Substitutions in a minibinder against a DUF2384 domain-containing protein

The target was a DUF2384 domain-containing protein from Bacteroidota.

Target sequence: MKIIKNGISKTYLEVLKKATSLDYDSLAGALSVTRATLINKKGTEKFSGQISERIVSLADLYSFGYEVFEDKDRFNKWMFIPNQALGGLAPFDIVDNYYGREEIRSLIGRVAYGVYS

Starting binder sequence: MSYDIKAALKFALRYYLDEIKEAKEEGKLTLELVKTMREDFFEAFPMEADDEEVKAKLKAFDEYLDELEEEYAQ

Co-folded model of the target and the binder:
Amino acid sequence: MKIIKNGISKTYLEVLKKATSLDYDSLAGALSVTRATLINKKGTEKFSGQISERIVSLADLYSFGYEVFEDKDRFNKWMFIPNQALGGLAPFDIVDNYYGREEIRSLIGRVAYGVYS
Amino acid sequence: MSYDIKAALKFALRYYLDEIKEAKEEGKLTLELVKTMREDFFEAFPMEADDEEVKAKLKAFDEYLDELEEEYAQ
Repeated sequence: MKIIKNGISKTYLEVLKKATSLDYDSLAGALSVTRATLINKKGTEKFSGQISERIVSLADLYSFGYEVFEDKDRFNKWMFIPNQALGGLAPFDIVDNYYGREEIRSLIGRVAYGVYS
Repeated sequence: MSYDIKAALKFALRYYLDEIKEAKEEGKLTLELVKTMREDFFEAFPMEADDEEVKAKLKAFDEYLDELEEEYAQ
């Protein structure tokens, strides 16, 4: 059992925001929360367990993307490029829920297995 | 609810190691920046983690930061 240190801090969220180059509107959308919810936290203040889990899930997805693409900026941009495997949606259009993130992870994995383009 | 501390740690370690690498390459790494990074990182990941793998990674990163502080001390 993991000991949770009272959730993910605003400082951690800001690290995620900087690494991904997301603005607050996009980040709020990806986390299924309001912009105010993200902005009104300060420094060491912690998000709820539900929001903390979403923050980490998004970070984990991006970690996988960075690992496979070996180019942070390229992966960040790819998340916004319409993709035929997603019916013309960009990966970011479906990132706000578990099943969308799993579909994105699957698509990233296909890049890893040498589906070059 | 709980979250995956290992996933959170993996993302944060990548970020800070990349930031340190870039700052060194650009000649921008300073003792004060290293101390700020240490403070921010360990606010999120206290050394009292329950998981031995997490504790080992935190210790390794802490030791790495010690080396950087010695290198950049005046």

All structures and binding effects described here were predicted from computer models, and none was measured.

In trial 1, M1S and Y16F together were predicted to help binding. Binder M1 had only brushed target G49 and Q50, and serine made no lasting contact. In the binder's first helix, F16 lay against target V15 as tyrosine had, so that contact did not need the hydroxyl. Binder E43 and A44 also gained contact with target T11. Neither substitution could be credited alone, and both were carried forward in the running best.

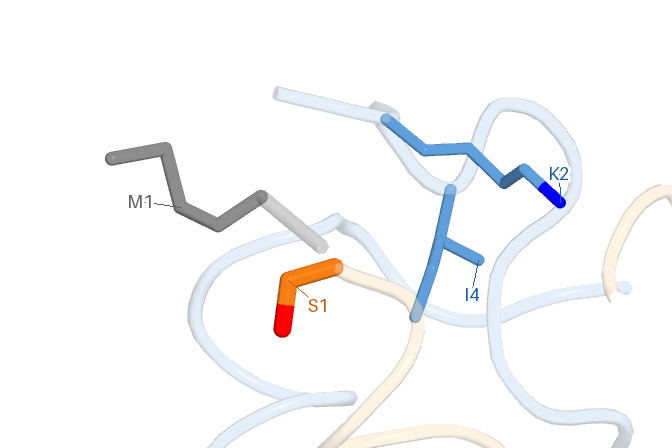
Binder M1S with target K2 and I4, the old binder overlaid on the new pose, showing the old side chain in gray, the new in orange and target residues in blue. Each close-up shows one of several predicted models, with close polar atoms joined by dashes; a bond that most other predictions lack is treated as absent in the text.

In trial 2, the A7D variant showed greatly reduced predicted binding. The small, neutral A7 in the binder's first helix had rested against target D60. Aspartate kept that contact but brought negative charges close together, and their repulsion probably explained the loss. Alanine was retained.

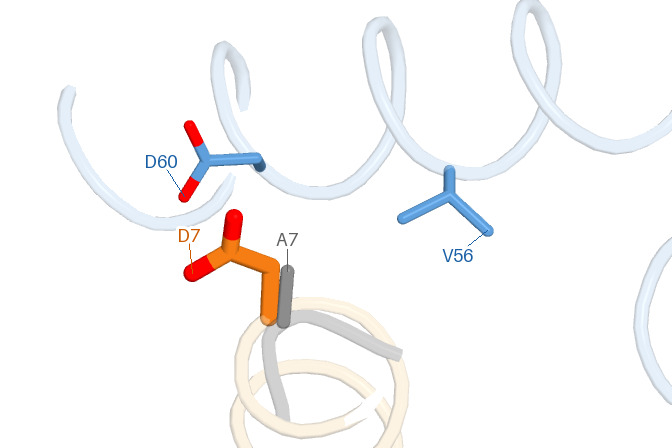
Binder A7D with target V56 and D60.

In trial 3, I5V with E48S appeared to compromise modelled binding. Binder I5, in the first helix, had touched target I4, a contact the shorter valine did not maintain. Binder loop position 48 had no stable contact as either glutamate or serine. This trial could not separate the two effects, and the pair was dropped.

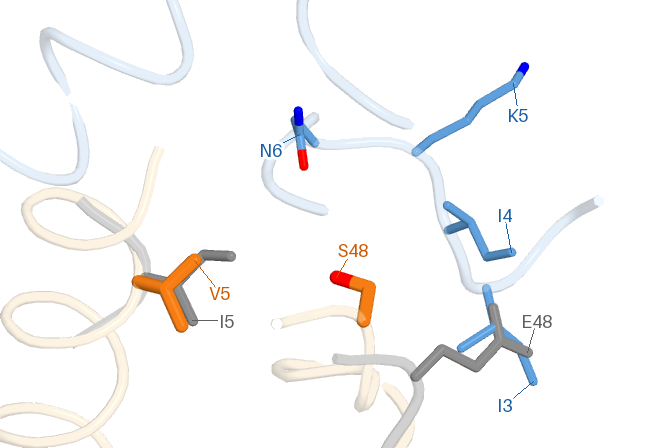
Binder E48S and I5V with target I3, I4, K5 and N6.

In trial 4, F16Q was predicted to hinder binding severely. The ring of binder F16 had lain against target V15, whereas the glutamine variant could not be placed reliably on the target. A polar amide plausibly suited this hydrophobic spot less well than phenylalanine or tyrosine, although there were no dependable new contacts to examine. F16 stayed.

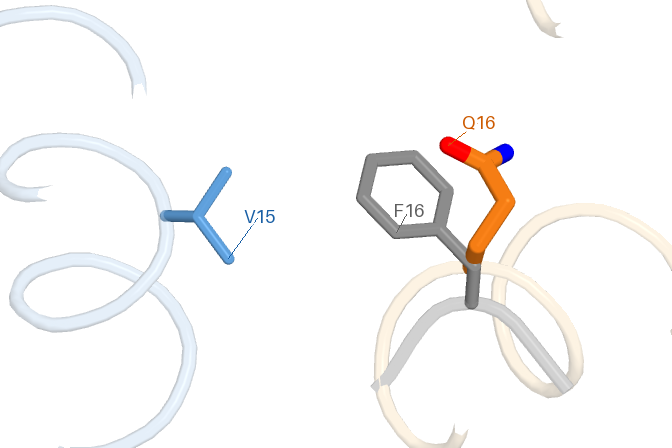
Binder F16Q with target V15.

In trial 5, the variant carrying S2A and A44E showed essentially unchanged predicted binding. Binder A2 picked up a contact with target I3. In the binder's second helix, E44 hydrogen-bonded to the backbone and side chain of target S9, where alanine had bonded only through its own backbone. Target T11 meanwhile lost its contacts with binder positions 43 and 44 and gained one with binder D40. These gains and losses may have cancelled, and neither substitution was kept.

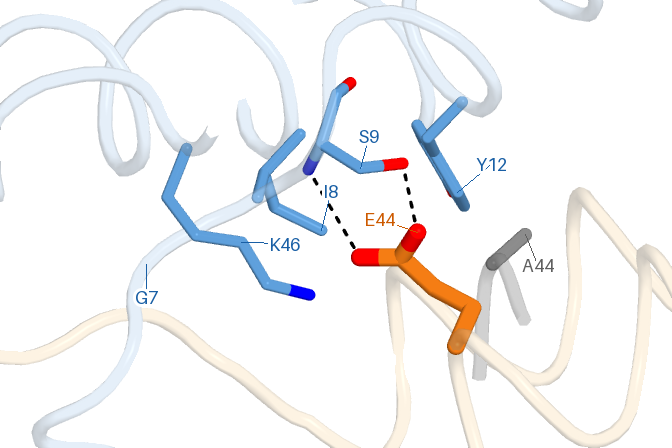
Binder A44E with target G7, I8, S9, Y12 and K46, the old binder overlaid on the new pose.

In trial 6, I5V alone appeared neutral for modelled binding and was not adopted. Valine again gave up the contact with target I4, which therefore seemed dispensable. The loss in trial 3 thus probably came from E48S or from the combination, for reasons the contacts did not reveal.

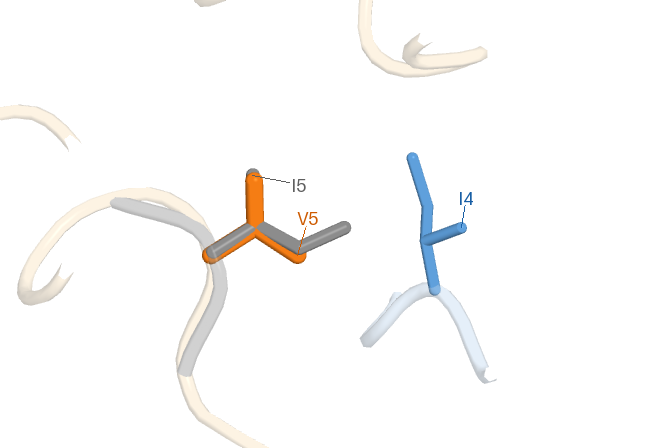
Binder I5V with target I4.

In trial 7, A8K was predicted to hinder binding. Binder A8, in the first helix, sat against target Y12 and V56, with its backbone hydrogen-bonded to that tyrosine. Lysine preserved these interactions and reached target I8, while binder A44 lost contact with target T11. Placing a long, charged side chain among largely hydrophobic neighbours probably cost more than the added contact returned, and A8 remained.

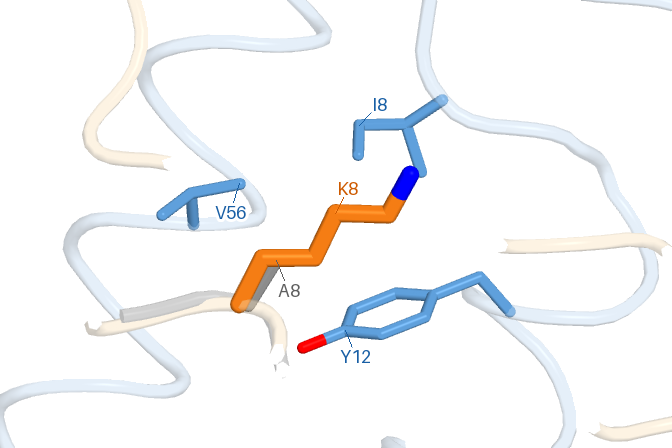
Binder A8K with target I8, Y12 and V56.

In trial 8, the A8Y variant showed sharply reduced predicted binding and was discarded. Alanine had fitted against target Y12 and V56, but with tyrosine no trustworthy arrangement of the complex emerged. Together with the lysine result, this suggested that the site had little room for a large side chain.

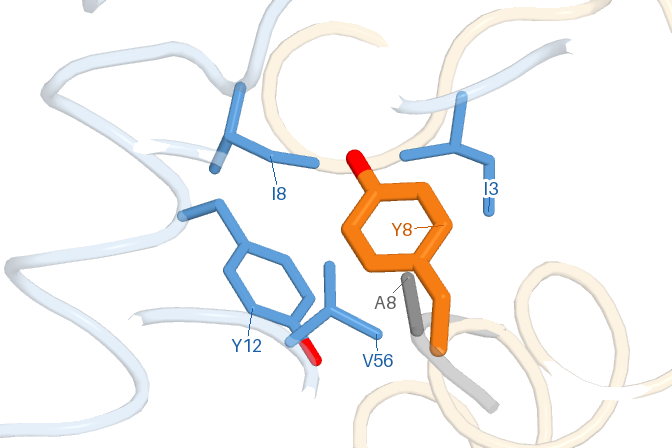
Binder A8Y with target I3, I8, Y12 and V56.

In trial 9, D50F appeared to compromise computed binding. Binder D50, in a loop, had touched target K2. Phenylalanine found no stable partner on the target, and binder A44 lost contact with target T11. The substitution apparently added hydrophobic surface where the target offered nothing to cover it, and it was not kept.

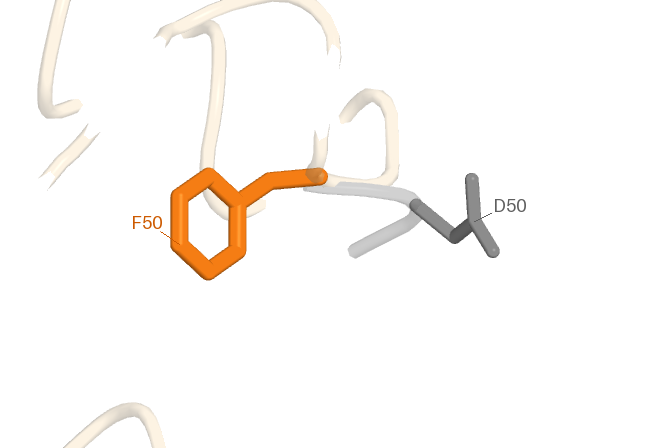
Binder D50F, the old binder overlaid on the new pose, with no target residue near enough to draw.

In trial 10, F11I was predicted to hinder binding greatly. From the first helix, binder F11 had nestled among target V15, L16, A19 and A59. Isoleucine kept only L16 and A59 of these and met target Y62, S63 and Y66 as the binder shifted. Binder A8 lost its hydrogen bond to target Y12 and its contact with target V56, and binder Y15 left target V15. The broad aromatic ring seemed to position the whole helix, and it was retained.

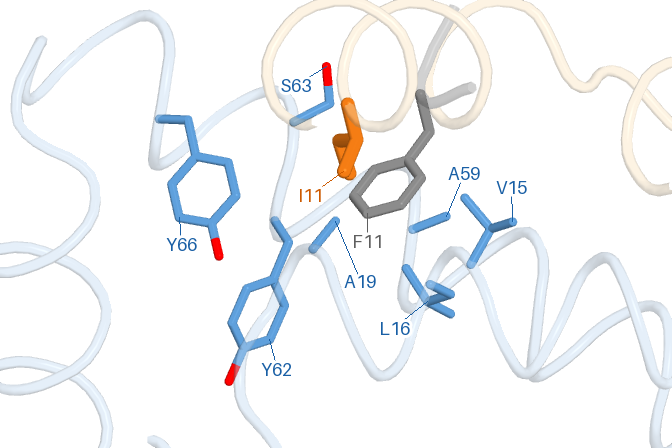
Binder F11I with target V15, L16, A19, A59, Y62, S63 and Y66.

In trial 11, the Y15A variant showed much weaker predicted binding. Binder Y15, a helical turn beyond F11, had covered target V15 and A19, which alanine scarcely reached. A new salt bridge between binder E19 and target K18 apparently could not replace that hydrophobic packing. Y15 stayed.

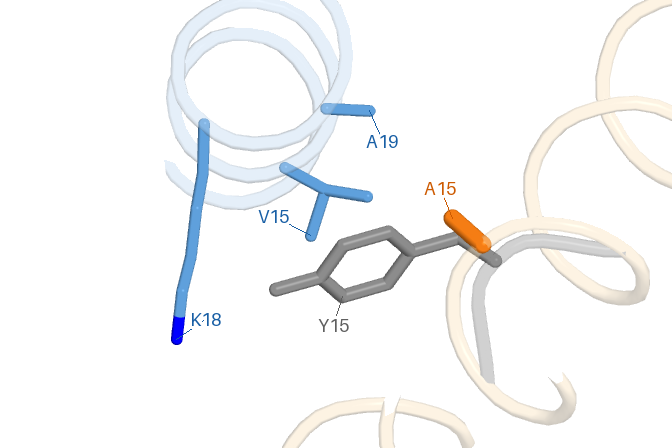
Binder Y15A with target V15, K18 and A19.

In trial 12, R14Y appeared to compromise modelled binding. Binder R14, in the first helix, had lain against target Y66 and hydrogen-bonded to its backbone. Tyrosine kept the packing but not the bond, suggesting that arginine's long reach and hydrogen-bond donors mattered here. The running best was unchanged.

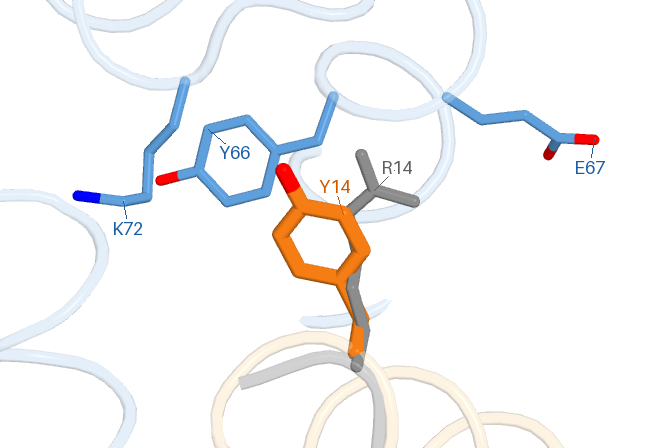
Binder R14Y with target Y66, E67 and K72.

In trial 13, A12W and D50Y together were predicted to hinder binding severely. Binder A12, in the first helix, had only grazed target Y12. Tryptophan contacted target I8, Y12, V15, I55, V56 and A59 and hydrogen-bonded to the Y12 backbone. However, the binder shifted, separating its F11, R14 and E43 from target V15, Y66 and T11, respectively. The bulky ring may have displaced the established interface, but binder position 50 also lost contact with target K2, so neither substitution could be blamed alone. Both were dropped.

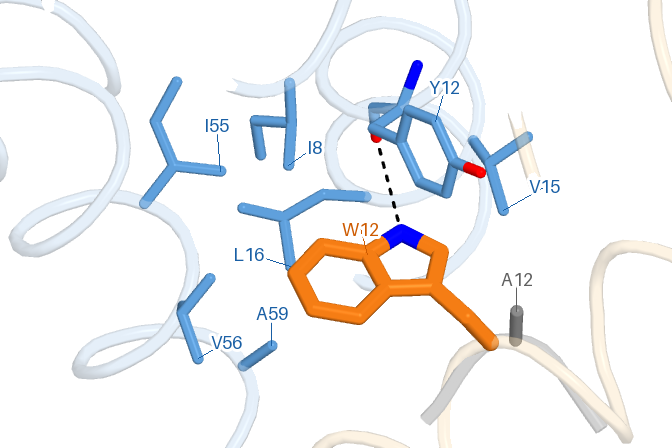
Binder A12W with target I8, Y12, V15, L16, I55, V56 and A59.

In trial 14, the variant carrying A7D and R14I showed greatly reduced predicted binding. Binder D7 again faced the like charge of target D60. Binder I14 touched target S63, Y66 and E67 but lacked arginine's hydrogen bond to the target backbone. Because A7D alone had already been very costly, the effect of R14I remained uncertain. Neither was kept.

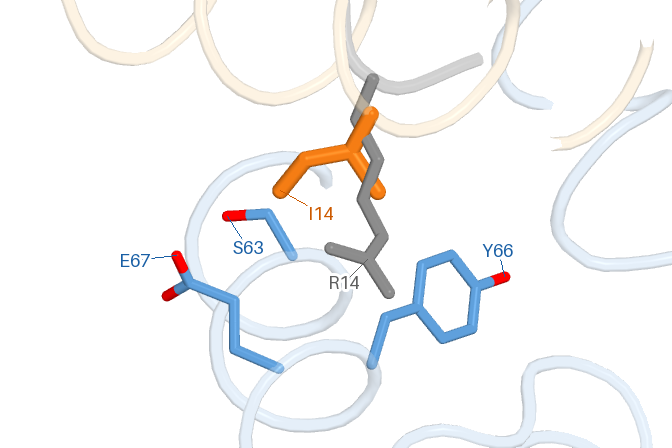
Binder R14I with target S63, Y66 and E67.

In trial 15, A44Q appeared to boost modelled binding. Binder A44 had touched target T11 and Y12 and bonded through its backbone to target S9. Glutamine hydrogen-bonded to the backbones of target G7 and S9 and to the S9 side chain, while resting against target I8 and Y12. Binder E43 moved its hydrogen bond from target T11 to S9, and binder D40 met target T11. An amide can donate as well as accept hydrogen bonds, which may explain why it suited this target loop better than the glutamate tried alongside S2A. A44Q joined the running best.

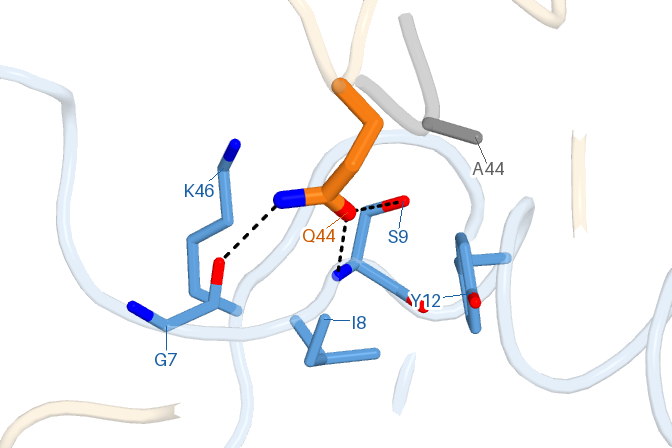
Binder A44Q with target G7, I8, S9, Y12 and K46, the old binder overlaid on the new pose.

In trial 16, D50P was predicted to be binding-neutral and was not adopted. Proline gave up the contact with target K2, just as phenylalanine had. Losing that contact was therefore unlikely to explain trial 9 by itself, although the running best had changed in between.

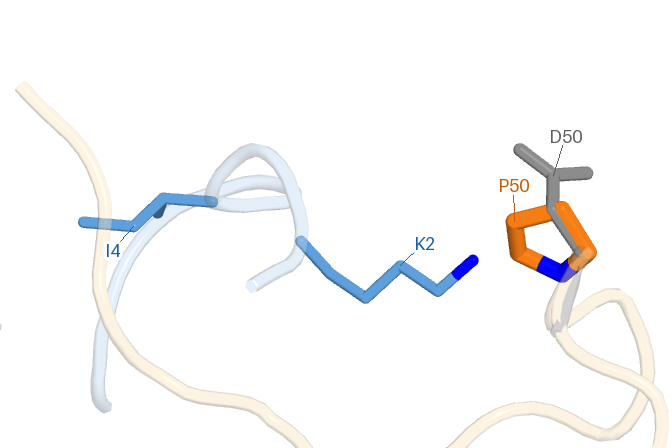
Binder D50P with target K2 and I4.

The best design overall carried M1S, Y16F and A44Q. Its predicted binding was far better than that of the starting binder, and its interface was modelled with confidence.

Final binder sequence: SSYDIKAALKFALRYFLDEIKEAKEEGKLTLELVKTMREDFFEQFPMEADDEEVKAKLKAFDEYLDELEEEYAQ

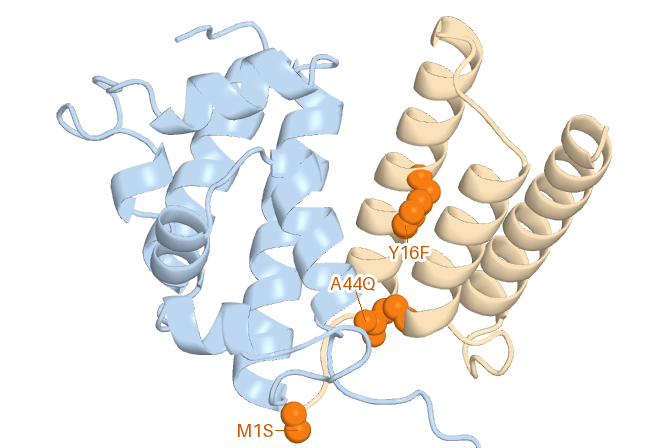
The final complex, with the target in pale blue, the binder in pale orange and side chains that differ from the start as orange spheres.

Taken together, the predictions favored a binder whose first helix presented aromatic side chains to the target's hydrophobic surface: F11 against target V15, L16, A19 and A59, with binder Y15 and F16 also covering target V15. They favored small side chains beside these, with binder A8 against target Y12 and V56 and an uncharged binder A7 opposite target D60. Arginine was preferred to tyrosine at binder position 14, beside target Y66, and glutamine at binder position 44 suited the target loop from G7 to S9. Binder Y3, F45 and K10, the last forming a salt bridge with target E67, also lay in the interface but were never varied.

The predictions disfavored a negative charge at binder position 7, bulk at position 8, loss of the rings at positions 11, 15 or 16, and phenylalanine at position 50. Tryptophan at position 12 was suspect, though tested only in a pair. Added contacts tended not to pay when the first helix lost its fit against the target.